The target is a type II toxin-antitoxin system toxin of the RelE/ParE family.

Target sequence: MTGKKKAGRSLDILWSDRAKDDLAAIGDYIAADNPRAAMQWVDKLISDIERAAAMPLAGRIVPEYADRRDIREVFRRTYRIVYRVRDEAIEVLTIFEGHRVFPEEAIDREK

Starting nanobody, numbered sequentially along the chain: QVQLQESGGGLVQAGGSLRLSCAASGSTFRIKNAGWYRQAPGKEREFVAAINSGGTTNYADSVKGRFTISRDNAKNTVYLQMNSLKPEDTAVYYCAVILPGDPPKLYWGQGTQVTVSS

Co-folded model of the target and the binder:
């Protein structure tokens, strides 16, 4: 429930199947050695996404798709959180460590 | 809908023990990673202990050797055994869990009060 005052219009947050799987896999990977760090990472990553929903165009245009102004990203440590801006929502498309090749199917599969 | 049921809090004398429980229900997903956090009045919420699905644990320095986190996967439940309690341990204790699901996120319990007197 929300007792919080709105700072402005915050978009709804939608999750692609890939993004849900990515978060789960990264969480499991971190938790294998450091369950405290996994808890922190998930908590902070969700906060980052909530902030993006409040200011969708503040995220960086993804360099791999520089002609797509609706494809944005924010960062959590070495992770890139990629989302698409829609009329009334942001859609989290993928979450991945920034040294990896951009998972282009995350964009194409979502239309 | 996911529901977390915390229990086991209460009033106890310094040096005493309590065992907190946190059970997840309302979901077909099993707890993957879980933790206990606490918040004393006027302070920020702080980490106490965490455990992964395989039983690997972490503890805050302030509770090491006194608190033990454990889990019963058959009951989808996480525990915090708190021994040698001190007045400084007085706080509301919150269970937090990561569930695989839609969305995968950190789920929080409503909290249970632990008060350590004297």
């Amino acid at each position: 429930m929300t007792g919080k005052k709105k700072a402005g219009r915050s978009l709804d947050i939608l999750w692609s199947d890939r993004a849900k799987d990515d978060l789960a896999a990264i969480g499991d990977y971190i938790a294998a050695d450091n369950p405290r760090a996994a808890m922190q990472w998930v908590d902070k990553l969700i906060s980052d996404i909530e902030r993006a929903a409040a200011m969708p165009l503040a995220g960086r245009i993804v360099p791999e798709y520089a002609d797509r102004r609706d494809i944005r990203e924010v960062f959590r440590r070495t992770y890139r959180i990629v989302y698409r801006v829609r009329d009334e929502a942001i859609e989290v498309l993928t979450i991945f460590e920034g040294h990896r090749v951009f998972p282009e199917e995350a964009i194409d599969r979502e239309k | 809908q996911v529901q977390l049921q915390e229990s086991g809090g209460g009033l106890v004398q310094a040096g005493g023990s309590l065992r907190l429980s946190c059970a997840a229900s309302g979901s077909t997903f099993r707890i993957k990673n879980a933790g206990w956090y606490r918040q004393a009045p006027g302070k920020e919420r702080e980490f106490v202990a965490a455990i992964n699905s395989g039983g690997t644990t972490n503890y805050a320095d302030s509770v090491k050797g006194r608190f033990t986190i454990s889990r019963d996967n058959a009951k989808n439940t996480v525990y915090l055994q708190m021994n040698s309690l001190k007045p400084e341990d007085t706080a509301v204790y919150y269970c937090a869990v990561i569930l695989p699901g839609d969305p995968p996120k950190l789920y929080w319990g409503q909290g249970t009060q632990v008060t350590v007197s004297s």

All structures and binding changes here are computed predictions, and none has been checked by measurement.

Binder Ile51, in CDR2, only grazes target Pro35. With I51K, would the nanobody hold the target more firmly? No, it is predicted to hold less firmly than the starting design, which remains the template, the best design so far. Lys51 also just grazes Pro35, while binder Asn52 stops packing against that proline. The long, charged side chain may unsettle the neighbouring loop.

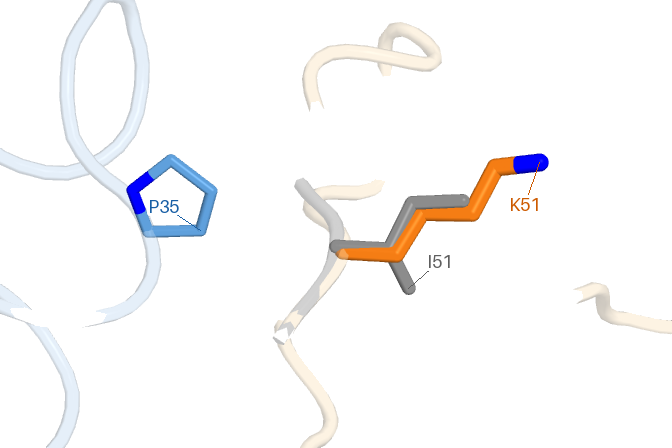
I51K near target Pro35, with the old side chain gray, the new one orange and target residues blue. In every panel, a dashed line is a polar contact in that particular model; some don't hold up in repeat predictions, and the text doesn't count them.

Binder Ala34 lightly brushes target Met39, and binder Leu106 rests against Met39 and Asp43. Is A34F/L106R positive, negative or null for affinity? Negative, by prediction. Arg106 adds a salt bridge to Asp43 and a hydrogen bond to the Met39 backbone, but other contacts with target Arg36 and Ile46 are lost. Either larger side chain could be shifting the fit.

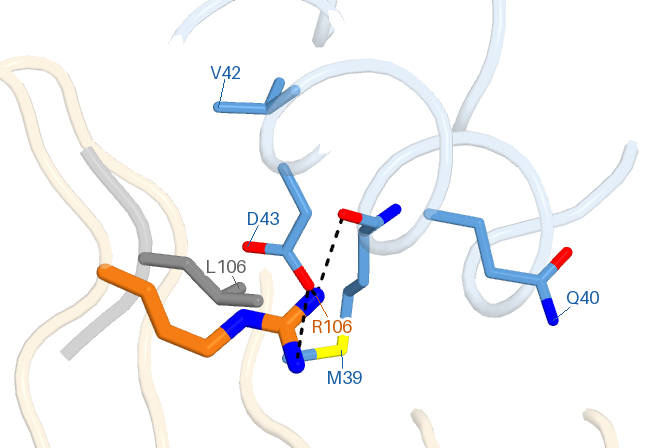
L106R with target Met39, Gln40, Val42 and Asp43.

Binder Asn52 lies against target Ala31 and Pro35 and hydrogen-bonds to the Ala31 backbone, while binder Asp102 forms a salt bridge with target Lys20. Is complex formation favoured or disfavoured by N52Y/D102E? It is computed to be strongly disfavoured. No reliable bound arrangement emerges. Tyrosine may be too bulky so near the target backbone, though the two mutations are not separated.

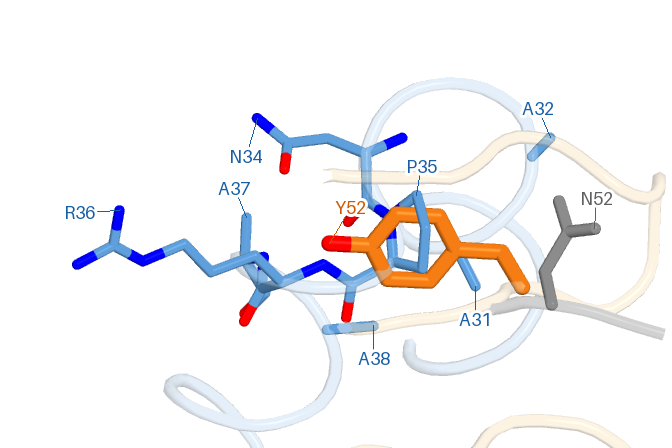
N52Y laid onto the template's pose, near target Ala31, Ala32 and Pro35.

Binder Gly35 makes only glancing contact with target Met39. What is the expected effect of G35V on binding? It is expected to diminish binding greatly. The mutant cannot be placed on the target with confidence. A branched side chain may not fit where glycine had none, disturbing the nanobody's fold or its binding face.

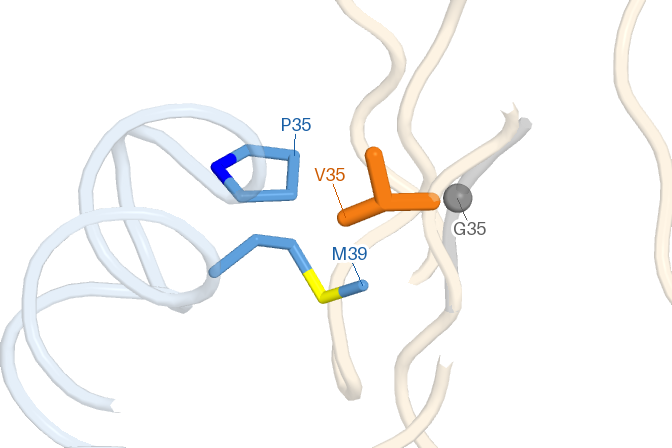
G35V laid onto the template's pose, with target Pro35 and Met39.

Is binding impaired by L106M, which replaces the CDR3 leucine lying against target Met39 and Asp43? No, predicted binding is preserved, and the template stays. Met106 keeps both contacts and reaches target Val42, while binder Ala50 loses touch with target Arg36. One hydrophobic side chain seems to stand in for the other.

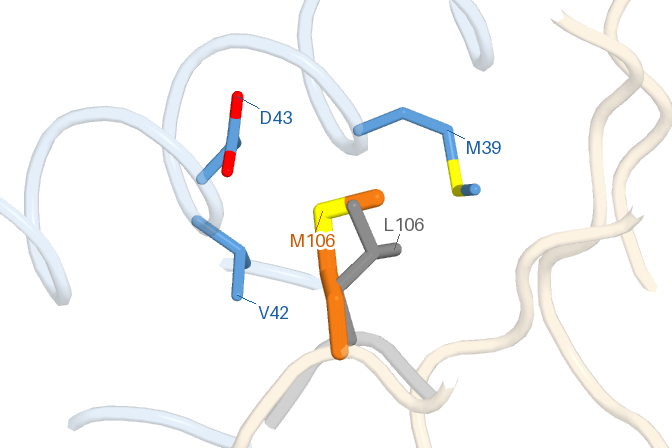
L106M with target Met39, Val42 and Asp43.

Binder Lys32, in CDR1, forms a salt bridge with target Asp28, and binder Ile51 skims target Pro35. Does K32T/I51L represent an improvement? No, a large predicted regression. Without a trustworthy model of this complex, contacts cannot explain the result. Threonine cannot keep the salt bridge, but either mutation might also alter the shape of its loop.

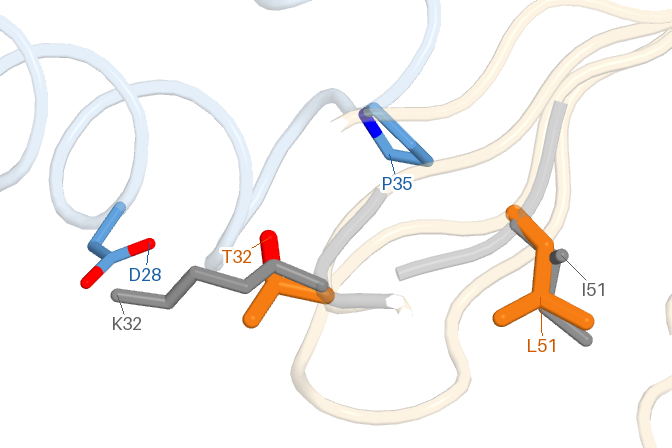
K32T/I51L laid onto the template's pose, with target Asp28 and Pro35.

Binder Asn33 sits against target Pro35 and Met39 and hydrogen-bonds to the Pro35 backbone. Would N33R give a firmer hold? No, the predicted hold is far weaker. The mutant has no convincing placement on the target. Arginine is probably too long and too highly charged for this largely nonpolar patch.

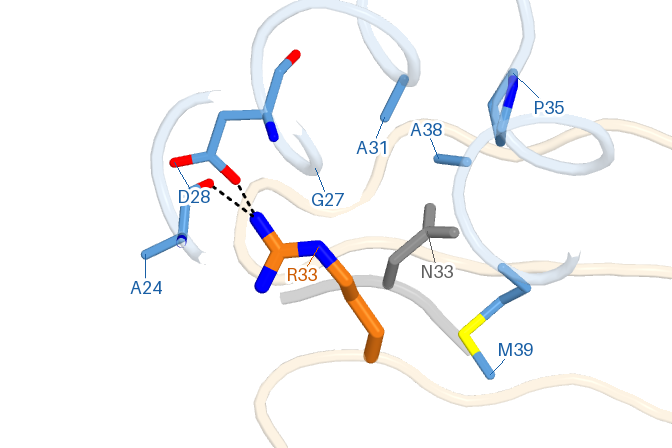
N33R with nearby target residues, including Asp28, Ala31, Pro35 and Met39.

N33I replaces the same asparagine beside target Pro35 and Met39. Does it rate as positive, negative or null for affinity? Positive, the prediction says, and this mutant becomes the template. Ile33 gives up the hydrogen bond, keeps both packing contacts and adds target Ala31. Elsewhere, binder Ala50 comes away from target Arg36, and binder Leu106 from Met39. A compact hydrophobic side chain appears to suit the patch well enough to outweigh those losses.

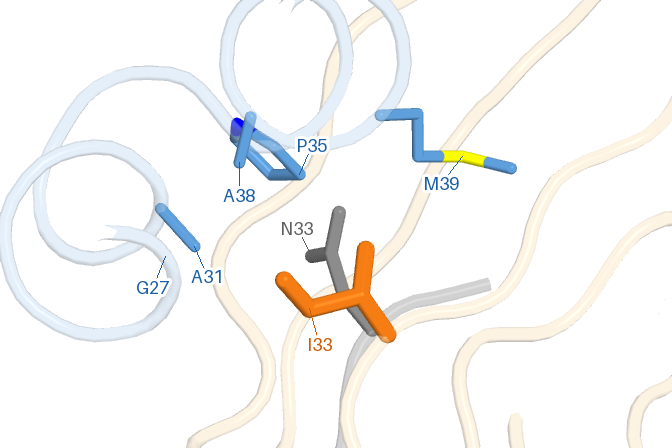
N33I with target Gly27, Ala31, Pro35, Ala38 and Met39.

Binder Ile33 and Asn52 now both touch target Ala31 and Pro35, with Ile33 also on Met39. Does I33L/N52M favour or disfavour the complex? It heavily disfavours it in the calculation, leaving no dependable binding geometry. Leucine branches differently from isoleucine, and methionine is longer than asparagine, so either could spoil the fit on this shared surface.

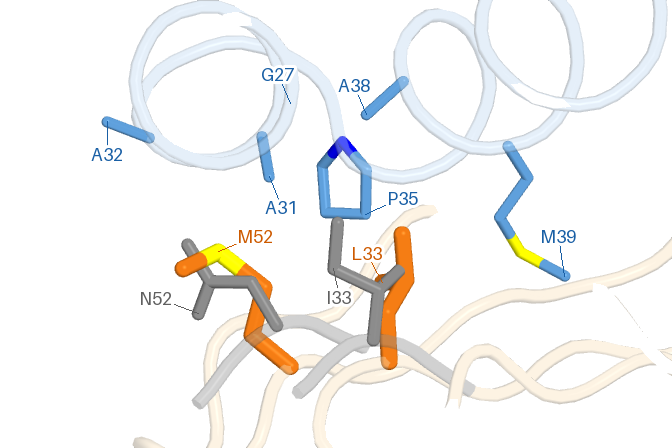
I33L/N52M with target residues including Ala31, Ala32, Pro35 and Met39.

Binder Thr56 leans on target Pro35, and binder Asp102 pairs with target Lys20. What should T56V/D102A do to binding? It is expected to have essentially no effect, and neither mutation is kept. Val56 still meets Pro35, Ala102 has no lasting contact, and binder Ala50 regains target Arg36. The salt bridge seems dispensable in this template.

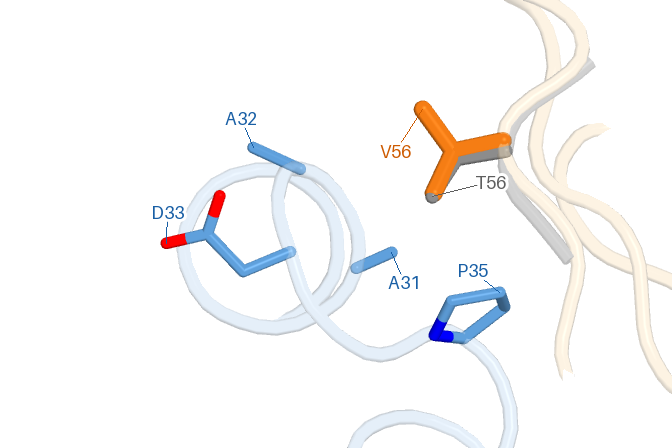
T56V with target Ala31, Ala32, Asp33 and Pro35.

Is binding impaired by N52Q, which lengthens the binder side chain that touches target Pro35 and hydrogen-bonds to the backbone of target Ala31? Yes, predicted binding is severely impaired. Gln52 still touches both residues but loses the hydrogen bond, while binder Thr56 gains one to the backbone of target Ala32. Since the amide group is retained, the extra length is the likely problem, consistent with the mutants carrying tyrosine or methionine here.

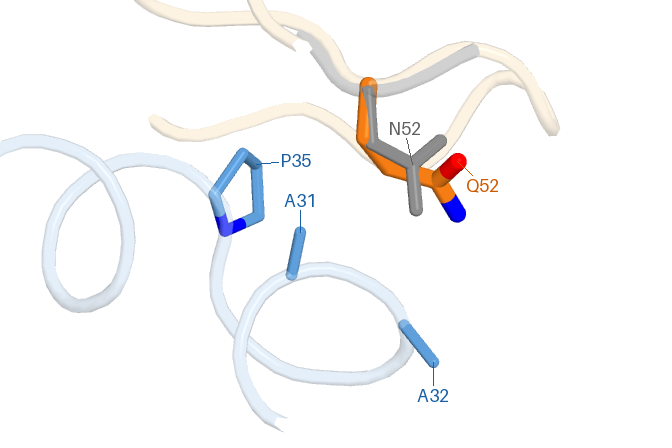
N52Q with target Ala31, Ala32 and Pro35.

In the current template, binder Leu106 rests on target Asp43. Is L106V an improvement? No, modelled binding is neither better nor worse, so leucine stays. Val106 touches target Val42 as well as Asp43, while binder Asn52 and Thr56 lose their packing against target Pro35. Together with L106M, this suggests that the position accepts hydrophobic side chains of several sizes.

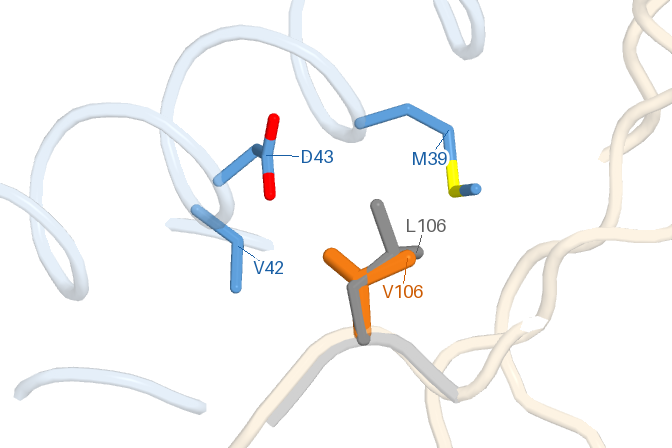
L106V with target Met39, Val42 and Asp43.

With D102A alone, replacing the binder's salt-bridge partner for target Lys20, would the hold be firmer? No, it is predicted to be about as firm as before. Ala102 makes no consistent contact. Binder Lys32 and Leu106 gain packing against target Asp28 and Met39 respectively, while binder Ile33 loses target Pro35. The charge pair may contribute little, as is common when water competes for both partners.

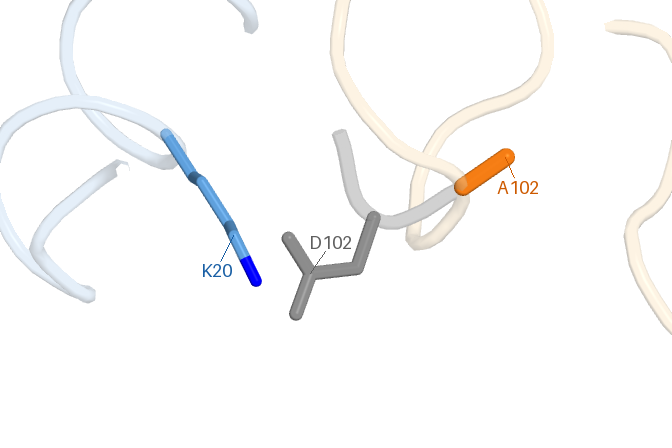
D102A with target Lys20.

How does T56V alone rate for affinity, at the CDR2 threonine that contacts target Pro35? Null, as computed, and the template is unchanged. Val56 keeps the contact. Valine has nearly the shape of threonine, so the hydroxyl group appears to matter little in this template.

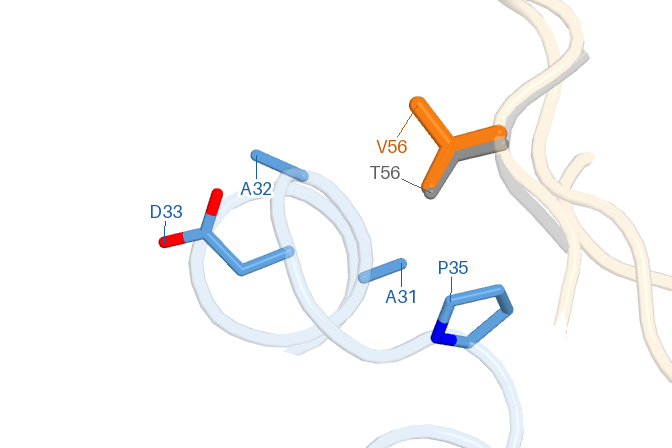
T56V beside target Ala31, Ala32, Asp33 and Pro35.

Binder Ile51 scarcely reaches target Pro35, while binder Ile98, in CDR3, packs against target Met39 and Val42. Is complex formation favoured or disfavoured by I51Q/I98V? Neither, according to the prediction. Gln51 stays peripheral, and Val98 keeps only Val42. Binder Thr56 gains a hydrogen bond to the backbone of target Ala32, and binder Asn58 loses Pro35. These gains and losses may roughly cancel.

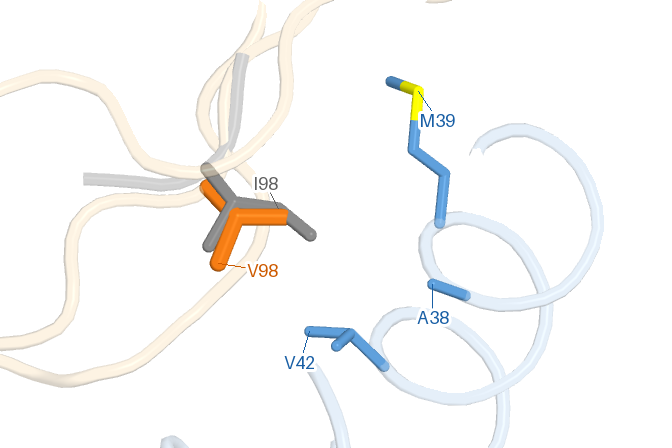
I98V with target Ala38, Met39 and Val42.

What effect is expected from I51T/D102Q, which changes the isoleucine at the edge of target Pro35 and the aspartate paired with target Lys20? No appreciable effect on binding is expected, and the template stays. Both new residues only brush the target. Binder Ile33 and Asn58 lose Pro35, while contacts appear with target Gly27, Ala32 and Met39. Position 51 seems to tolerate uncharged polar residues better than it did lysine, though each came with a second mutation.

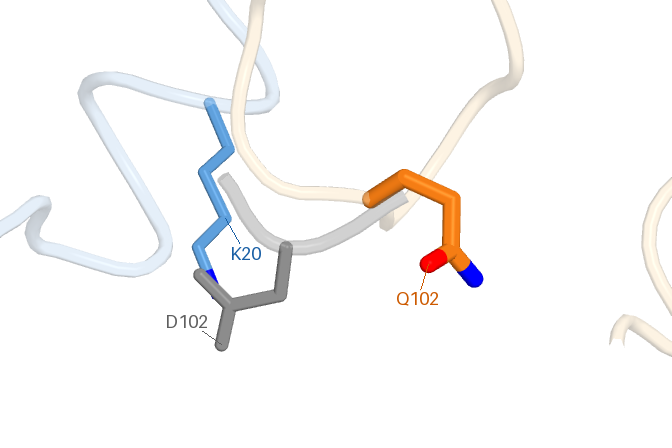
D102Q with target Lys20.

Is binding impaired by K32L, which replaces the CDR1 lysine salt-bridged to target Asp28? Not at all: it is predicted to be enhanced, and K32L joins N33I in the template. Leu32 settles against target Ala24. Binder Ile33 adds target Gly27 and Ala38, and binder Tyr37 reaches target Met39, although binder Pro104 loses target Lys20. Trading the charge pair for nonpolar contact may let CDR1 sit closer to the target's helices.

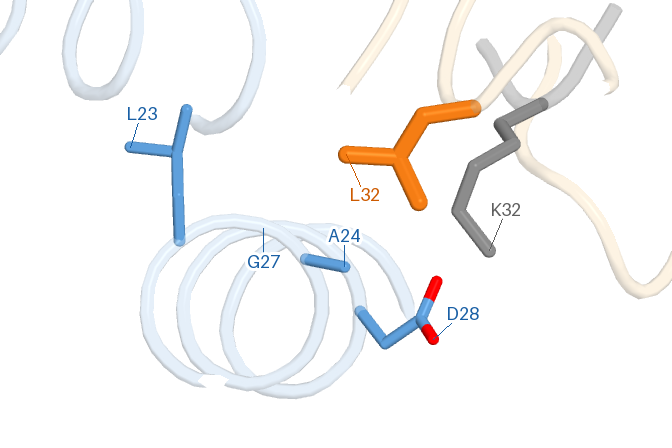
K32L with target Leu23, Ala24, Gly27 and Asp28.

In this new template, binder Asp102 has no persistent contact with the target. Does D102A represent an improvement here? No, a predicted regression, so aspartate stays. Ala102 just grazes target Lys20. Binder Leu32 gains packing against target Asp28, and binder Pro104 against target Lys20 and Leu23, but binder Ser53 loses a hydrogen bond to Asp28. The cost may therefore be indirect, through a shift in how the nanobody sits. A mutation that was neutral in one template need not be neutral in another.

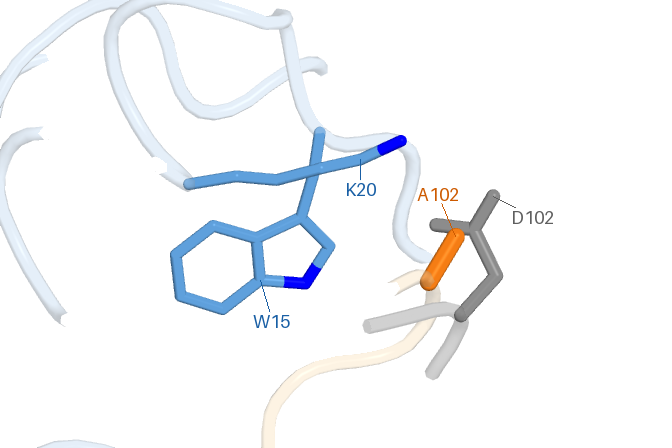
D102A with target Trp15 and Lys20.

Binder Asn52 still touches target Ala31 and Pro35 and bonds to the Ala31 backbone, while binder Lys105 lies against target Ile46. Would N52S/K105N hold the target more firmly? Yes, more firmly by prediction, and both mutations are kept. Ser52 retains only the packing against Ala31, and Asn105 skims target Ile46 and Glu50. Binder Thr56 now rests on target Ala32 and hydrogen-bonds to its backbone, and binder Pro104 regains target Lys20. The smaller serine may let CDR2 approach more closely, but neither mutation was tested alone.

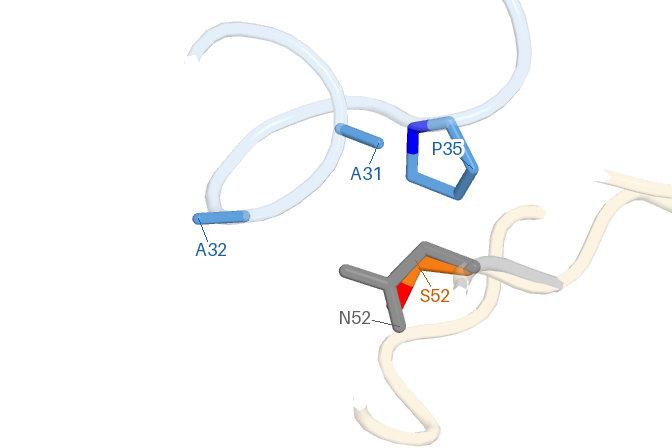
N52S with target Ala31, Ala32 and Pro35.

The best design overall carries K32L/N33I/N52S/K105N. It is predicted to bind far better than the starting nanobody, and its interface is modelled with confidence.

Final sequence: QVQLQESGGGLVQAGGSLRLSCAASGSTFRILIAGWYRQAPGKEREFVAAISSGGTTNYADSVKGRFTISRDNAKNTVYLQMNSLKPEDTAVYYCAVILPGDPPNLYWGQGTQVTVSS

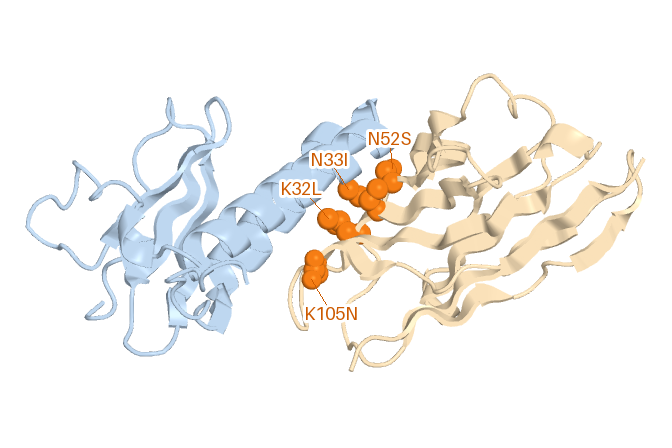
The whole final complex, with the target pale blue, the binder pale orange and the side chains that differ from the start as orange spheres.

Against this target, the predictions favour nonpolar CDR1 side chains lying on the helical surface. Binder Leu32 meets target Ala24, and binder Ile33 covers target Gly27, Ala31, Pro35, Ala38 and Met39. Each improves predicted binding as a single mutation, despite giving up a polar interaction.

In CDR2, they favour a short side chain at position 52, serine or asparagine, beside target Ala31. Small polar residues nearby supply the modelled hydrogen bonds: binder Ser53 to target Asp28, and binder Thr56 and Asn58 to the backbones of target Ala32 and Arg36. Binder Phe47 and Ala50 also pack against Arg36.

CDR3 adds mostly nonpolar side chains, with Ile98 on target Met39 and Val42, Pro100 on target Ala24, Pro104 on target Trp15, Lys20 and Leu23, and Leu106 on target Asp43. Methionine or valine does about as well at 106, while binder Asp102 is better kept than changed to alanine once Leu32 is present.

The predictions argue against anything longer than asparagine at binder position 52, and against arginine at 33, valine at 35 and lysine at 51. They also disfavour A34F/L106R, K32T/I51L and I33L/N52M, although within those pairs the responsible mutation remains uncertain.